A tryptophan stands out at this site on the HigA family addiction module antidote protein from Pseudomonadota, sitting beside a phenylalanine where a helix gives way to a loop. The binder is a nanobody.

Target: MATVAHHPGEVLAQQLEAVGVSPTELARQLDVPANRITQIVKGKRGITGDSALRLAHWFGNEPHFWMDLQARYDLNLAEAESGQAIRALPTGPSARRHKTNKHVQGA

Starting nanobody: QVQLVESGGGLVQPGGRLRLSCAASGFTSSGIWIQWYRQSPGTERELVAAIILSLGLTDYGDSVKGRFTISRDNAKTTVYLEMNSLKPEDTATYYCSALAKRRRYWGRGTQVTVSS

Modelled complex:
């Protein structure tokens, strides 16, 4: 089992606490509705490309940092929900060796 | 007060390696984001790498990904930038930075020169 990735909102909340800025104040500075930031911090809203660009601008980091956090969380959640079923699906021709060891009665 | 002291810069040949250190003190939160920036004359400062001390989460600029590694010591007081496969375009002043207490703090910088 893969470990559960941090929700991007947890990371954002920790950074805002370290900087001393509330989610509402950040939203004001980013020119977005307050609930966009507060919902991200609460883990109820994902980070979109627009949010990633605004956050990266404010924090001085790369937008892909925020998008990577979101992507890791999304994959972790999907793995937990559907991973076993998905691994049972076929792969493309070049990704899989053909099985030669089928047991067949009466062939 | 937050203090950031860089060390480890120097002259190195292309393909070489260096390890930069940032000694950080004065933190009031373990969630602090420590970042390495670099700047060549006539350019804007460029993010090189970053680490969130409490979580160990890292970030890298595209131009250094795969060549540089950021890490922290066990006491979370020193951040390292291991620079491998150095190129002349990596020549710059490297700054340690931290975002805390409603502002961004900067170290004085350490010079890295990659030249034959």
């Amino acid at each position: 089992m893969a470990t559960v990735a941090h929700h991007p909102g947890e990371v954002l909340a920790q950074q805002l606490e370290a900087v001393g800025v509330s989610p509402t104040e950040l939203a004001r500075q980013l020119d977005v509705p307050a609930n966009r930031i507060t919902q991200i911090v609460k883990g109820k809203r994902g980070i979109t490309g627009d949010s990633a660009l605004r956050l990266a601008h404010w924090f001085g980091n790369e937008p892909h940092f925020w998008m990577d956090l979101q992507a890791r969380y999304d994959l972790n959640l999907a793995e937990a929900e559907s991973g076993q079923a998905i691994r049972a699906l076929p792969t493309g021709p070049s990704a899989r060796r053909h099985k030669t060891n089928k047991h067949v009665q009466g062939a | 007060q937050v203090q950031l002291v860089e060390s480890g810069g120097g002259l190195v040949q292309p393909g070489g390696r260096l390890r930069l250190s940032c000694a950080a003190s004065g933190f009031t939160s373990s969630g602090i984001w420590i970042q390495w920036y670099r700047q060549s004359p006539g350019t804007e400062r460029e993010l090189v790498a970053a680490i969130i001390l409490s979580l160990g989460l890292t970030d890298y600029g595209d131009s250094v990904k795969g060549r540089f590694t950021i890490s922290r010591d066990n006491a979370k007081t020193t951040v390292y930038l291991e620079m491998n496969s150095l190129k002349p375009e990596d020549t710059a002043t490297y700054y340690c930075s931290a975002l805390a207490k409603r502002r961004r703090y900067w170290g004085r910088g350490t010079q890295v020169t990659v030249s034959s």

All structures and outcomes here are computer predictions of binding, not measurements. Residues are numbered sequentially along each chain, without an antibody numbering scheme. Each variant is made from the template, the best design so far, and compared with it.

## Position 104

What happens with R104→Y in the nanobody's CDR3? The variant ranks worse. R104 hydrogen-bonds to the backbone of target F59, and a shorter, stiffer tyrosine may not reach it, though the variant's pose is too uncertain to tell.

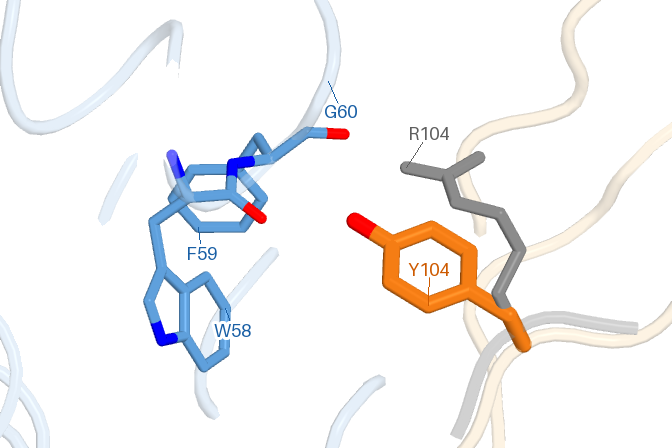
R104→Y is laid onto the template's pose near target W58, F59 and G60, with the old side chain gray, the new one orange and target residues blue. These views use one predicted model apiece and draw its polar contacts as dashes; the text goes by what most predictions agree on, which may be fewer bonds.

## Position 33

How does W33→M in CDR1 fare? It ranks far better and becomes the template. The tryptophan lies against target Q15, F59, N61, F65 and W66, while methionine keeps only Q15 and N61. However, nanobody Q35 gains hydrogen bonds to the backbone of target F59 and G60, and framework L47 meets target E62. A slimmer side chain probably lets its neighbors settle closer.

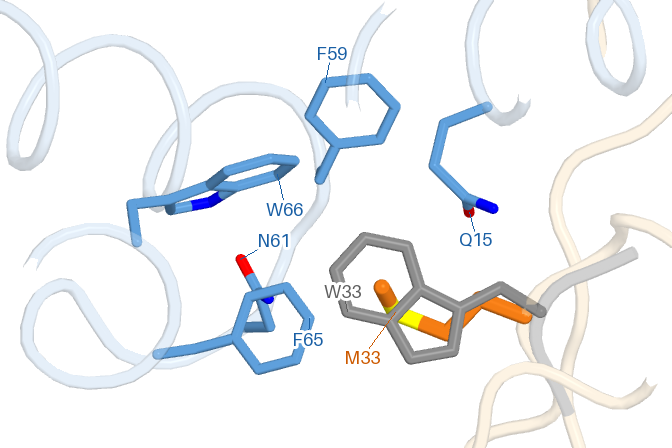
W33→M is shown with target Q15, F59, N61, F65 and W66.

## Position 57

What does L57→S do in CDR2? This variant ranks far worse, with no reliable pose. Leucine rests on target V11 and F65, a nonpolar patch that a small, polar serine would probably leave uncovered.

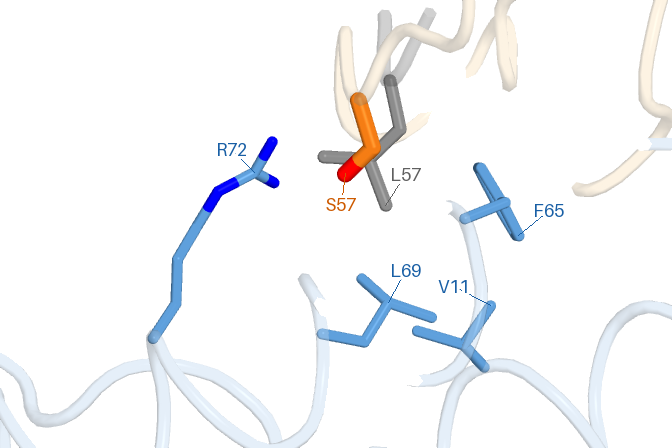
L57→S appears beside target V11, F65, L69 and R72.

## Glycine at 102

What follows from R102→G in CDR3? The design ranks worse. Glycine keeps the backbone-to-backbone hydrogen bond with target V19 but lacks arginine's bond to the G20 backbone, and nanobody L57 loses touch with target V11. Added loop flexibility may also cost something.

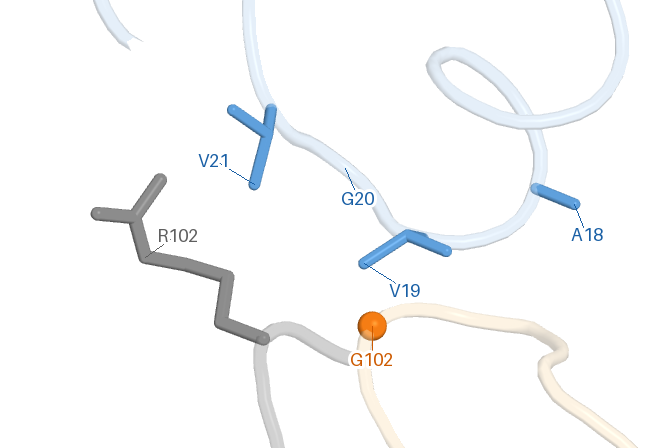
R102→G is shown with target A18, V19, G20 and V21.

## Position 31

How does G31→P in CDR1 compare? It ranks far worse and cannot be placed with confidence. G31 hydrogen-bonds through its backbone to target Q15. Proline restricts the backbone and has no amide hydrogen, so it plausibly disrupts that arrangement.

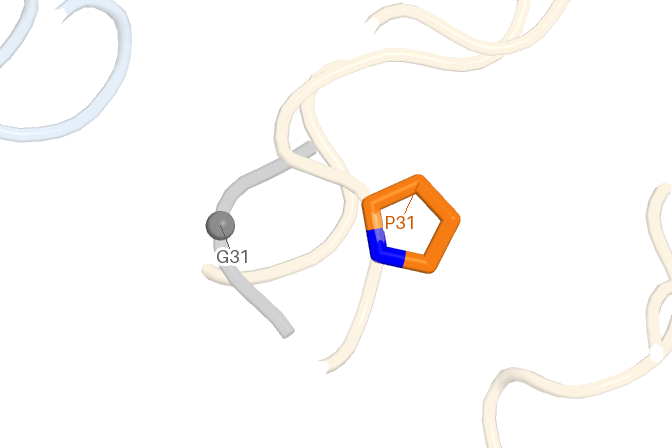
G31→P is laid onto the template's pose, with no target residue close enough to draw.

## Position 101

What comes of reversing a CDR3 charge with K101→E? The result ranks worse. The residue's backbone hydrogen bond moves from target V19 to A18, and nanobody L57 comes off target F65. This suggests a shifted fit, though the contacts show no direct role for charge.

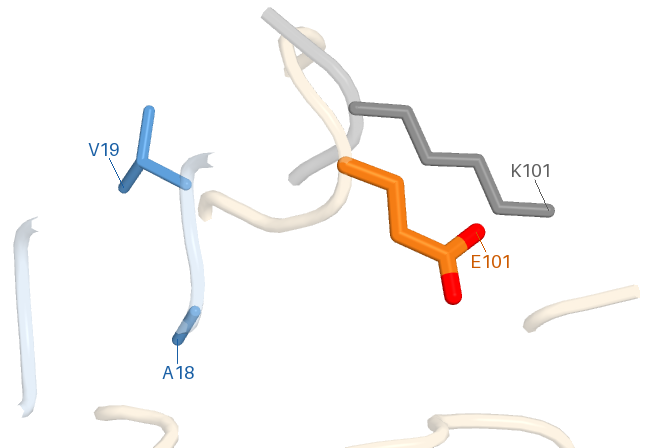
K101→E appears next to target A18 and V19.

## Position 29

And S29→V in CDR1? It ranks far worse, and its pose is uncertain. Serine sits against target A18, where a branched valine may be too bulky.

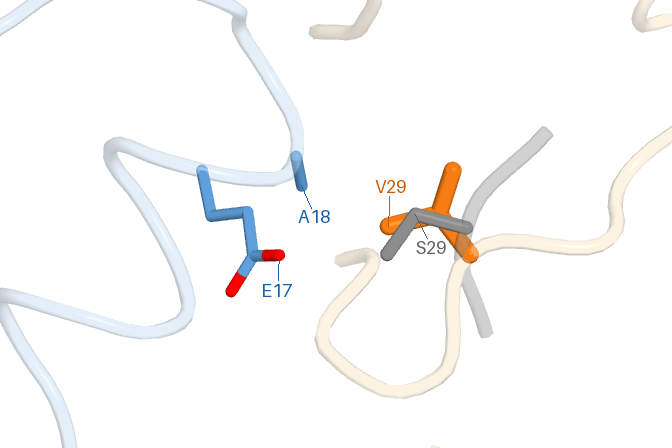
S29→V is shown beside target E17 and A18.

## Proline at 102

Where does R102→P land? It ranks worse. Arginine's hydrogen bonds to target V19 and G20 disappear, and proline finds no lasting contact. Neighboring K101 also loses its backbone bond to V19 and instead leans on V19 and G20. Proline seems to break the pairing between the two backbones.

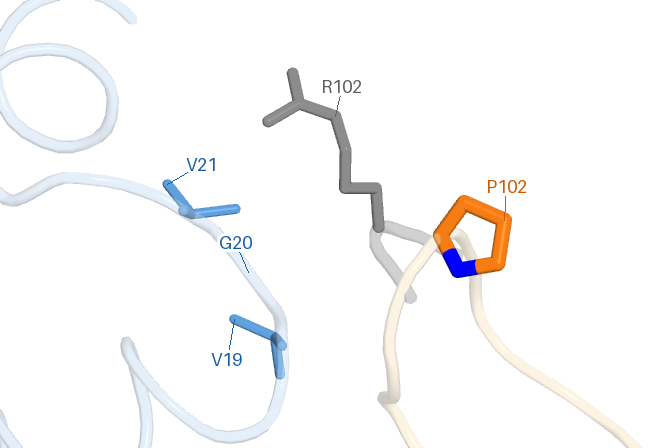
R102→P is drawn with target V19, G20 and V21.

## Isoleucine at 99

What about L99→I in CDR3? The variant ranks far worse and has no dependable pose. Leucine nestles against target V19, W58 and F59. Isoleucine is similarly hydrophobic but branches next to the backbone, which may be the wrong shape here.

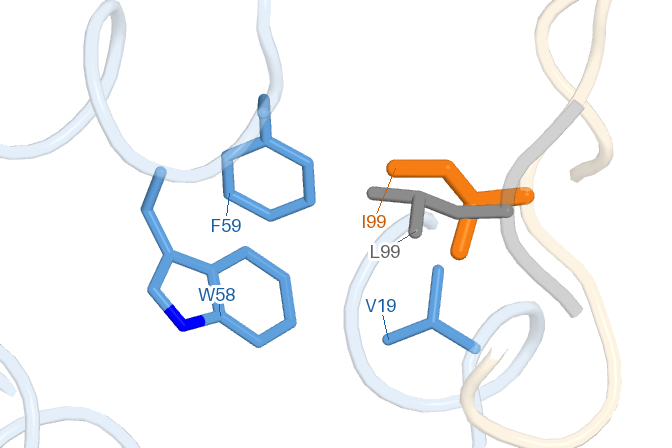
L99→I is shown among target V19, W58 and F59.

## Methionine at 99

How does L99→M do? This one ranks better and is the new template, alongside M33. Methionine touches the same target residues as leucine: V19, W58 and F59. Its flexible, unbranched chain may fit that hydrophobic cluster more closely.

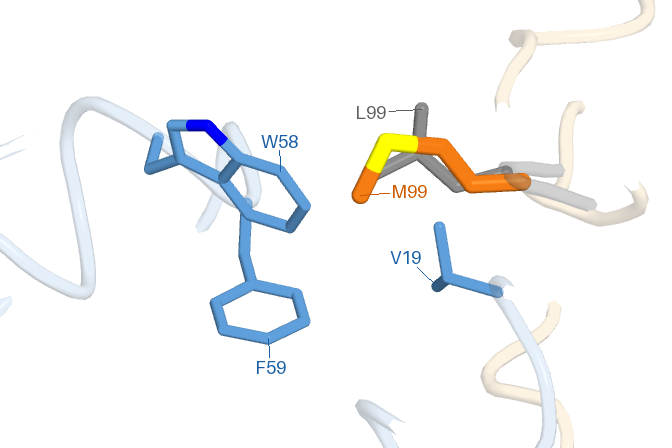
L99→M is shown among target V19, W58 and F59.

## Position 59

What is the effect of D59→N in the nanobody's CDR2? It ranks far worse. Asparagine still bonds to the backbone of target E62 and touches E62 and F65, but aspartate's hydrogen bond to target N61 is gone. A carboxylate accepts hydrogen bonds at both oxygens, which this loop appears to favor.

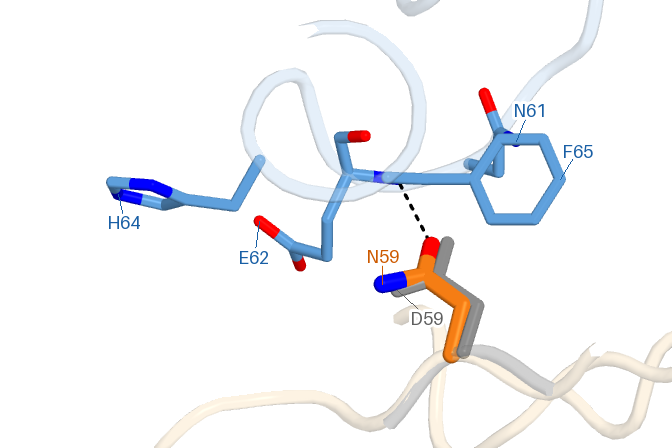
D59→N appears with target N61, E62, H64 and F65.

## Positions 54 and 100

How do S54→I in CDR2 and A100→I in CDR3 fare together? The pair ranks far worse, leaving the pose in doubt. Isoleucine cannot replace serine's hydrogen bond to target Q14, and it adds bulk where A100 only grazes target A18 and V19. Either mutation could be responsible.

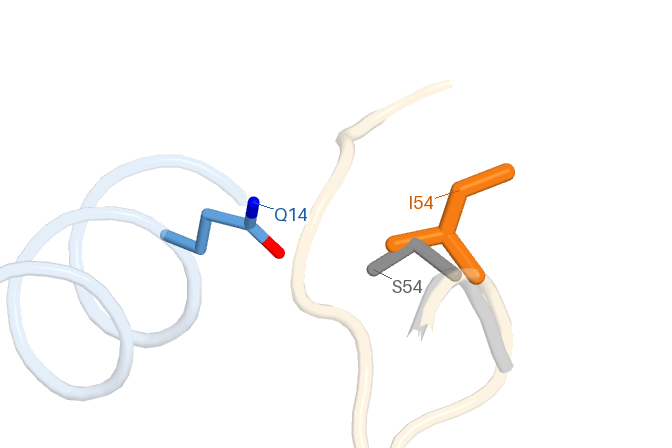
S54→I is laid onto the template's pose beside target Q14.

## Position 32

What does I32→Y in CDR1 bring? The variant ranks about the same, so the template stays. Both side chains touch target A18. Nanobody S29 loses A18 and M33 loses target Q15, apparently at little net cost.

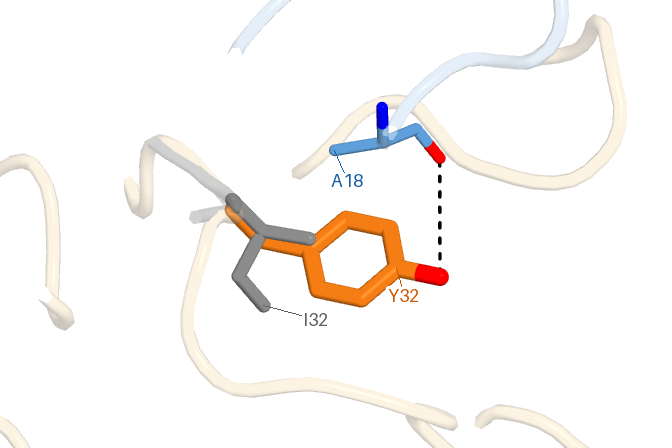
I32→Y is shown next to target A18.

## Tyrosine at 102

How does R102→Y turn out? It ranks far worse. The backbone bond with target V19 survives and the bond to G20 does not. Glycine loses that bond too with a smaller drop, so the loss alone does not explain the result.

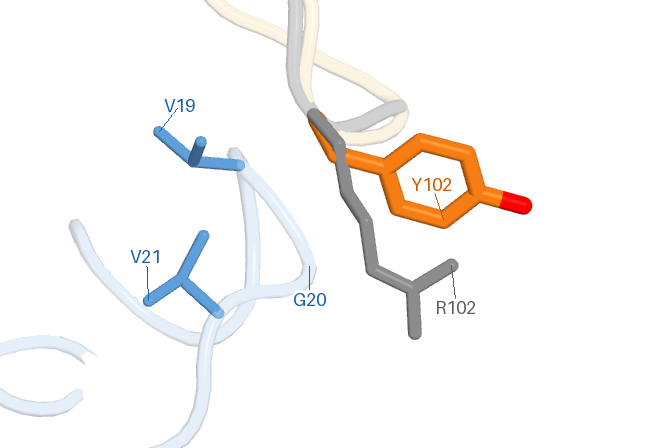
R102→Y is drawn with target V19, G20 and V21.

## Tryptophan at 102

And the larger ring of R102→W? It also ranks far worse. Tryptophan keeps the hydrogen bonds to target V19 and G20 and adds contact with G20, V21 and E25, so the contacts do not account for the drop. Arginine's flexibility and positive charge may suit this edge near acidic E25.

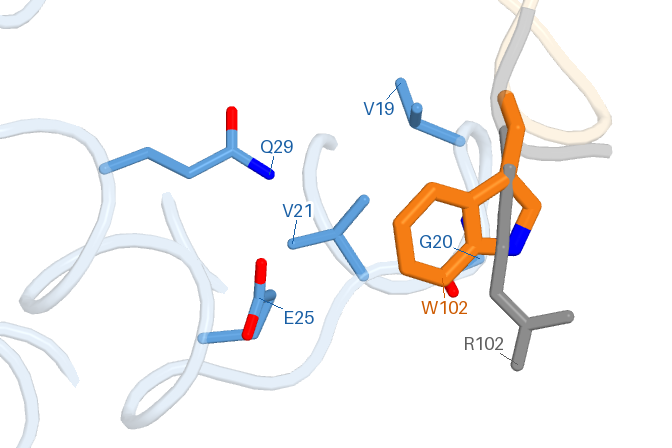
R102→W appears with target V19, G20, V21, E25 and Q29.

## Positions 35 and 101

What happens when Q35→L in CDR1 is combined with K101→R? The variant ranks better, and both mutations join the template. Leucine gives up glutamine's hydrogen bonds to the target F59 and G60 backbone and rests on N61 instead, so those bonds are evidently replaceable. Arginine keeps lysine's charge and its backbone bond with target V19. Neither mutation can be credited alone.

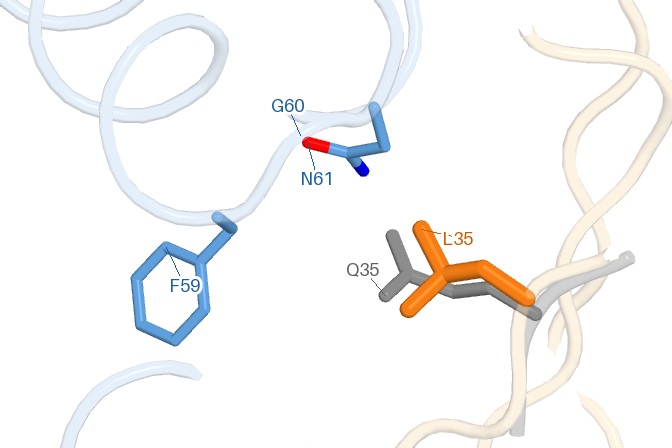
Q35→L is shown with target F59, G60 and N61.

## Positions 99 and 101

What do M99→N and R101→I do together? They rank far worse. Asparagine trades methionine's packing on target V19, W58 and F59 for a hydrogen bond to the F59 backbone. Isoleucine moves the backbone bond at 101 from target V19 to A18, as glutamate does. Both changes could contribute.

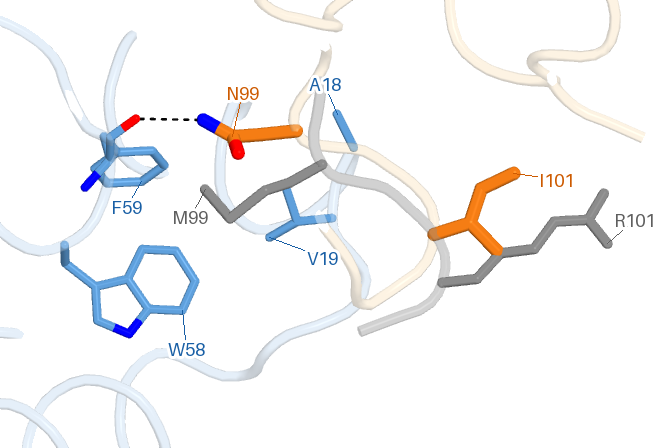
M99→N and R101→I appear with target A18, V19, W58 and F59.

## Positions 59 and 100

How does D59→R with A100→W compare? It ranks far worse, and no trustworthy pose emerges. Arginine cannot accept hydrogen bonds as aspartate does at target N61 and E62, and tryptophan may crowd the spot where alanine brushes target A18 and V19. Their effects cannot be separated.

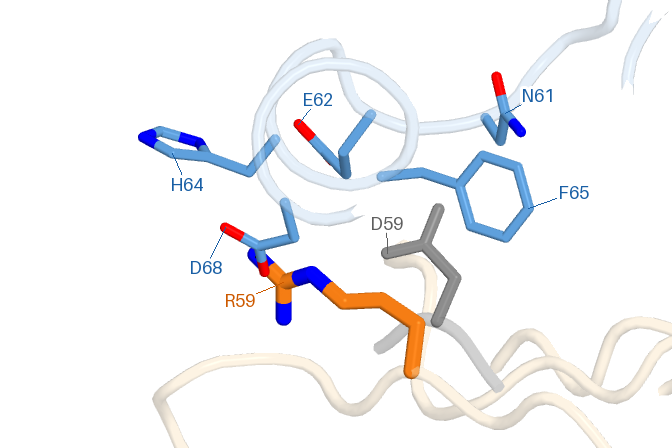
D59→R is shown with target N61, E62, H64, F65 and D68.

## Positions 31 and 52

What comes of G31→Y together with I52→S in CDR2? The design ranks far worse, with an unresolved pose. Tyrosine adds a ring where glycine's backbone bonds to target Q15, while serine removes most of the side chain lying on target Q15 and F65. Crowding, lost packing or both may be to blame.

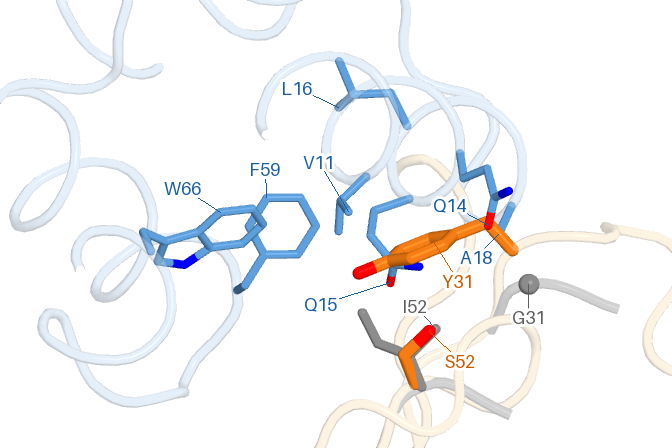
G31→Y and I52→S are laid onto the template's pose near target V11, Q14, Q15, L16, A18, F59 and W66.

## The resulting design

The best design carries W33→M, Q35→L, L99→M and K101→R. It ranks far better than the start, and its predicted interface is confident.

Final nanobody: QVQLVESGGGLVQPGGRLRLSCAASGFTSSGIMILWYRQSPGTERELVAAIILSLGLTDYGDSVKGRFTISRDNAKTTVYLEMNSLKPEDTATYYCSAMARRRRYWGRGTQVTVSS

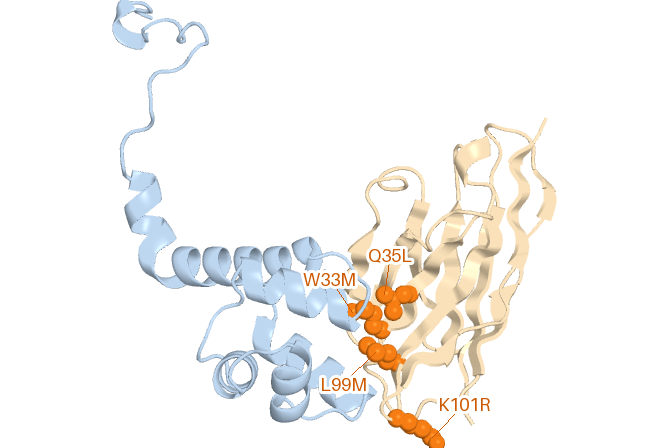
The final complex shows the target in pale blue, the nanobody in pale orange and the side chains that differ from the start as orange spheres.

## What this target wants

The predictions favor well-shaped hydrophobic side chains on the nanobody: methionine at 99 against target V19, W58 and F59, and leucine at 57 over target V11 and F65. At 33, beside target N61, methionine is preferred to bulky tryptophan. L35 and R101 are favored as a pair.

Among polar contacts, the predictions favor aspartate at 59 for target N61 and E62, arginine at 104 for the target F59 backbone, and positive residues at 101 and 102, whose backbones pair with target V19. Small S29 and G31 suit the helix bearing target Q15 and A18. Nanobody I52, S54 and A100 are reasonable to keep, though they are only changed alongside other mutations.

The predictions disfavor proline at 31 or 102, aromatic rings at 102 or 104, glutamate at 101, serine at 57 and valine at 29. Even seemingly mild swaps, isoleucine at 99 and asparagine at 59, are predicted to cost a great deal.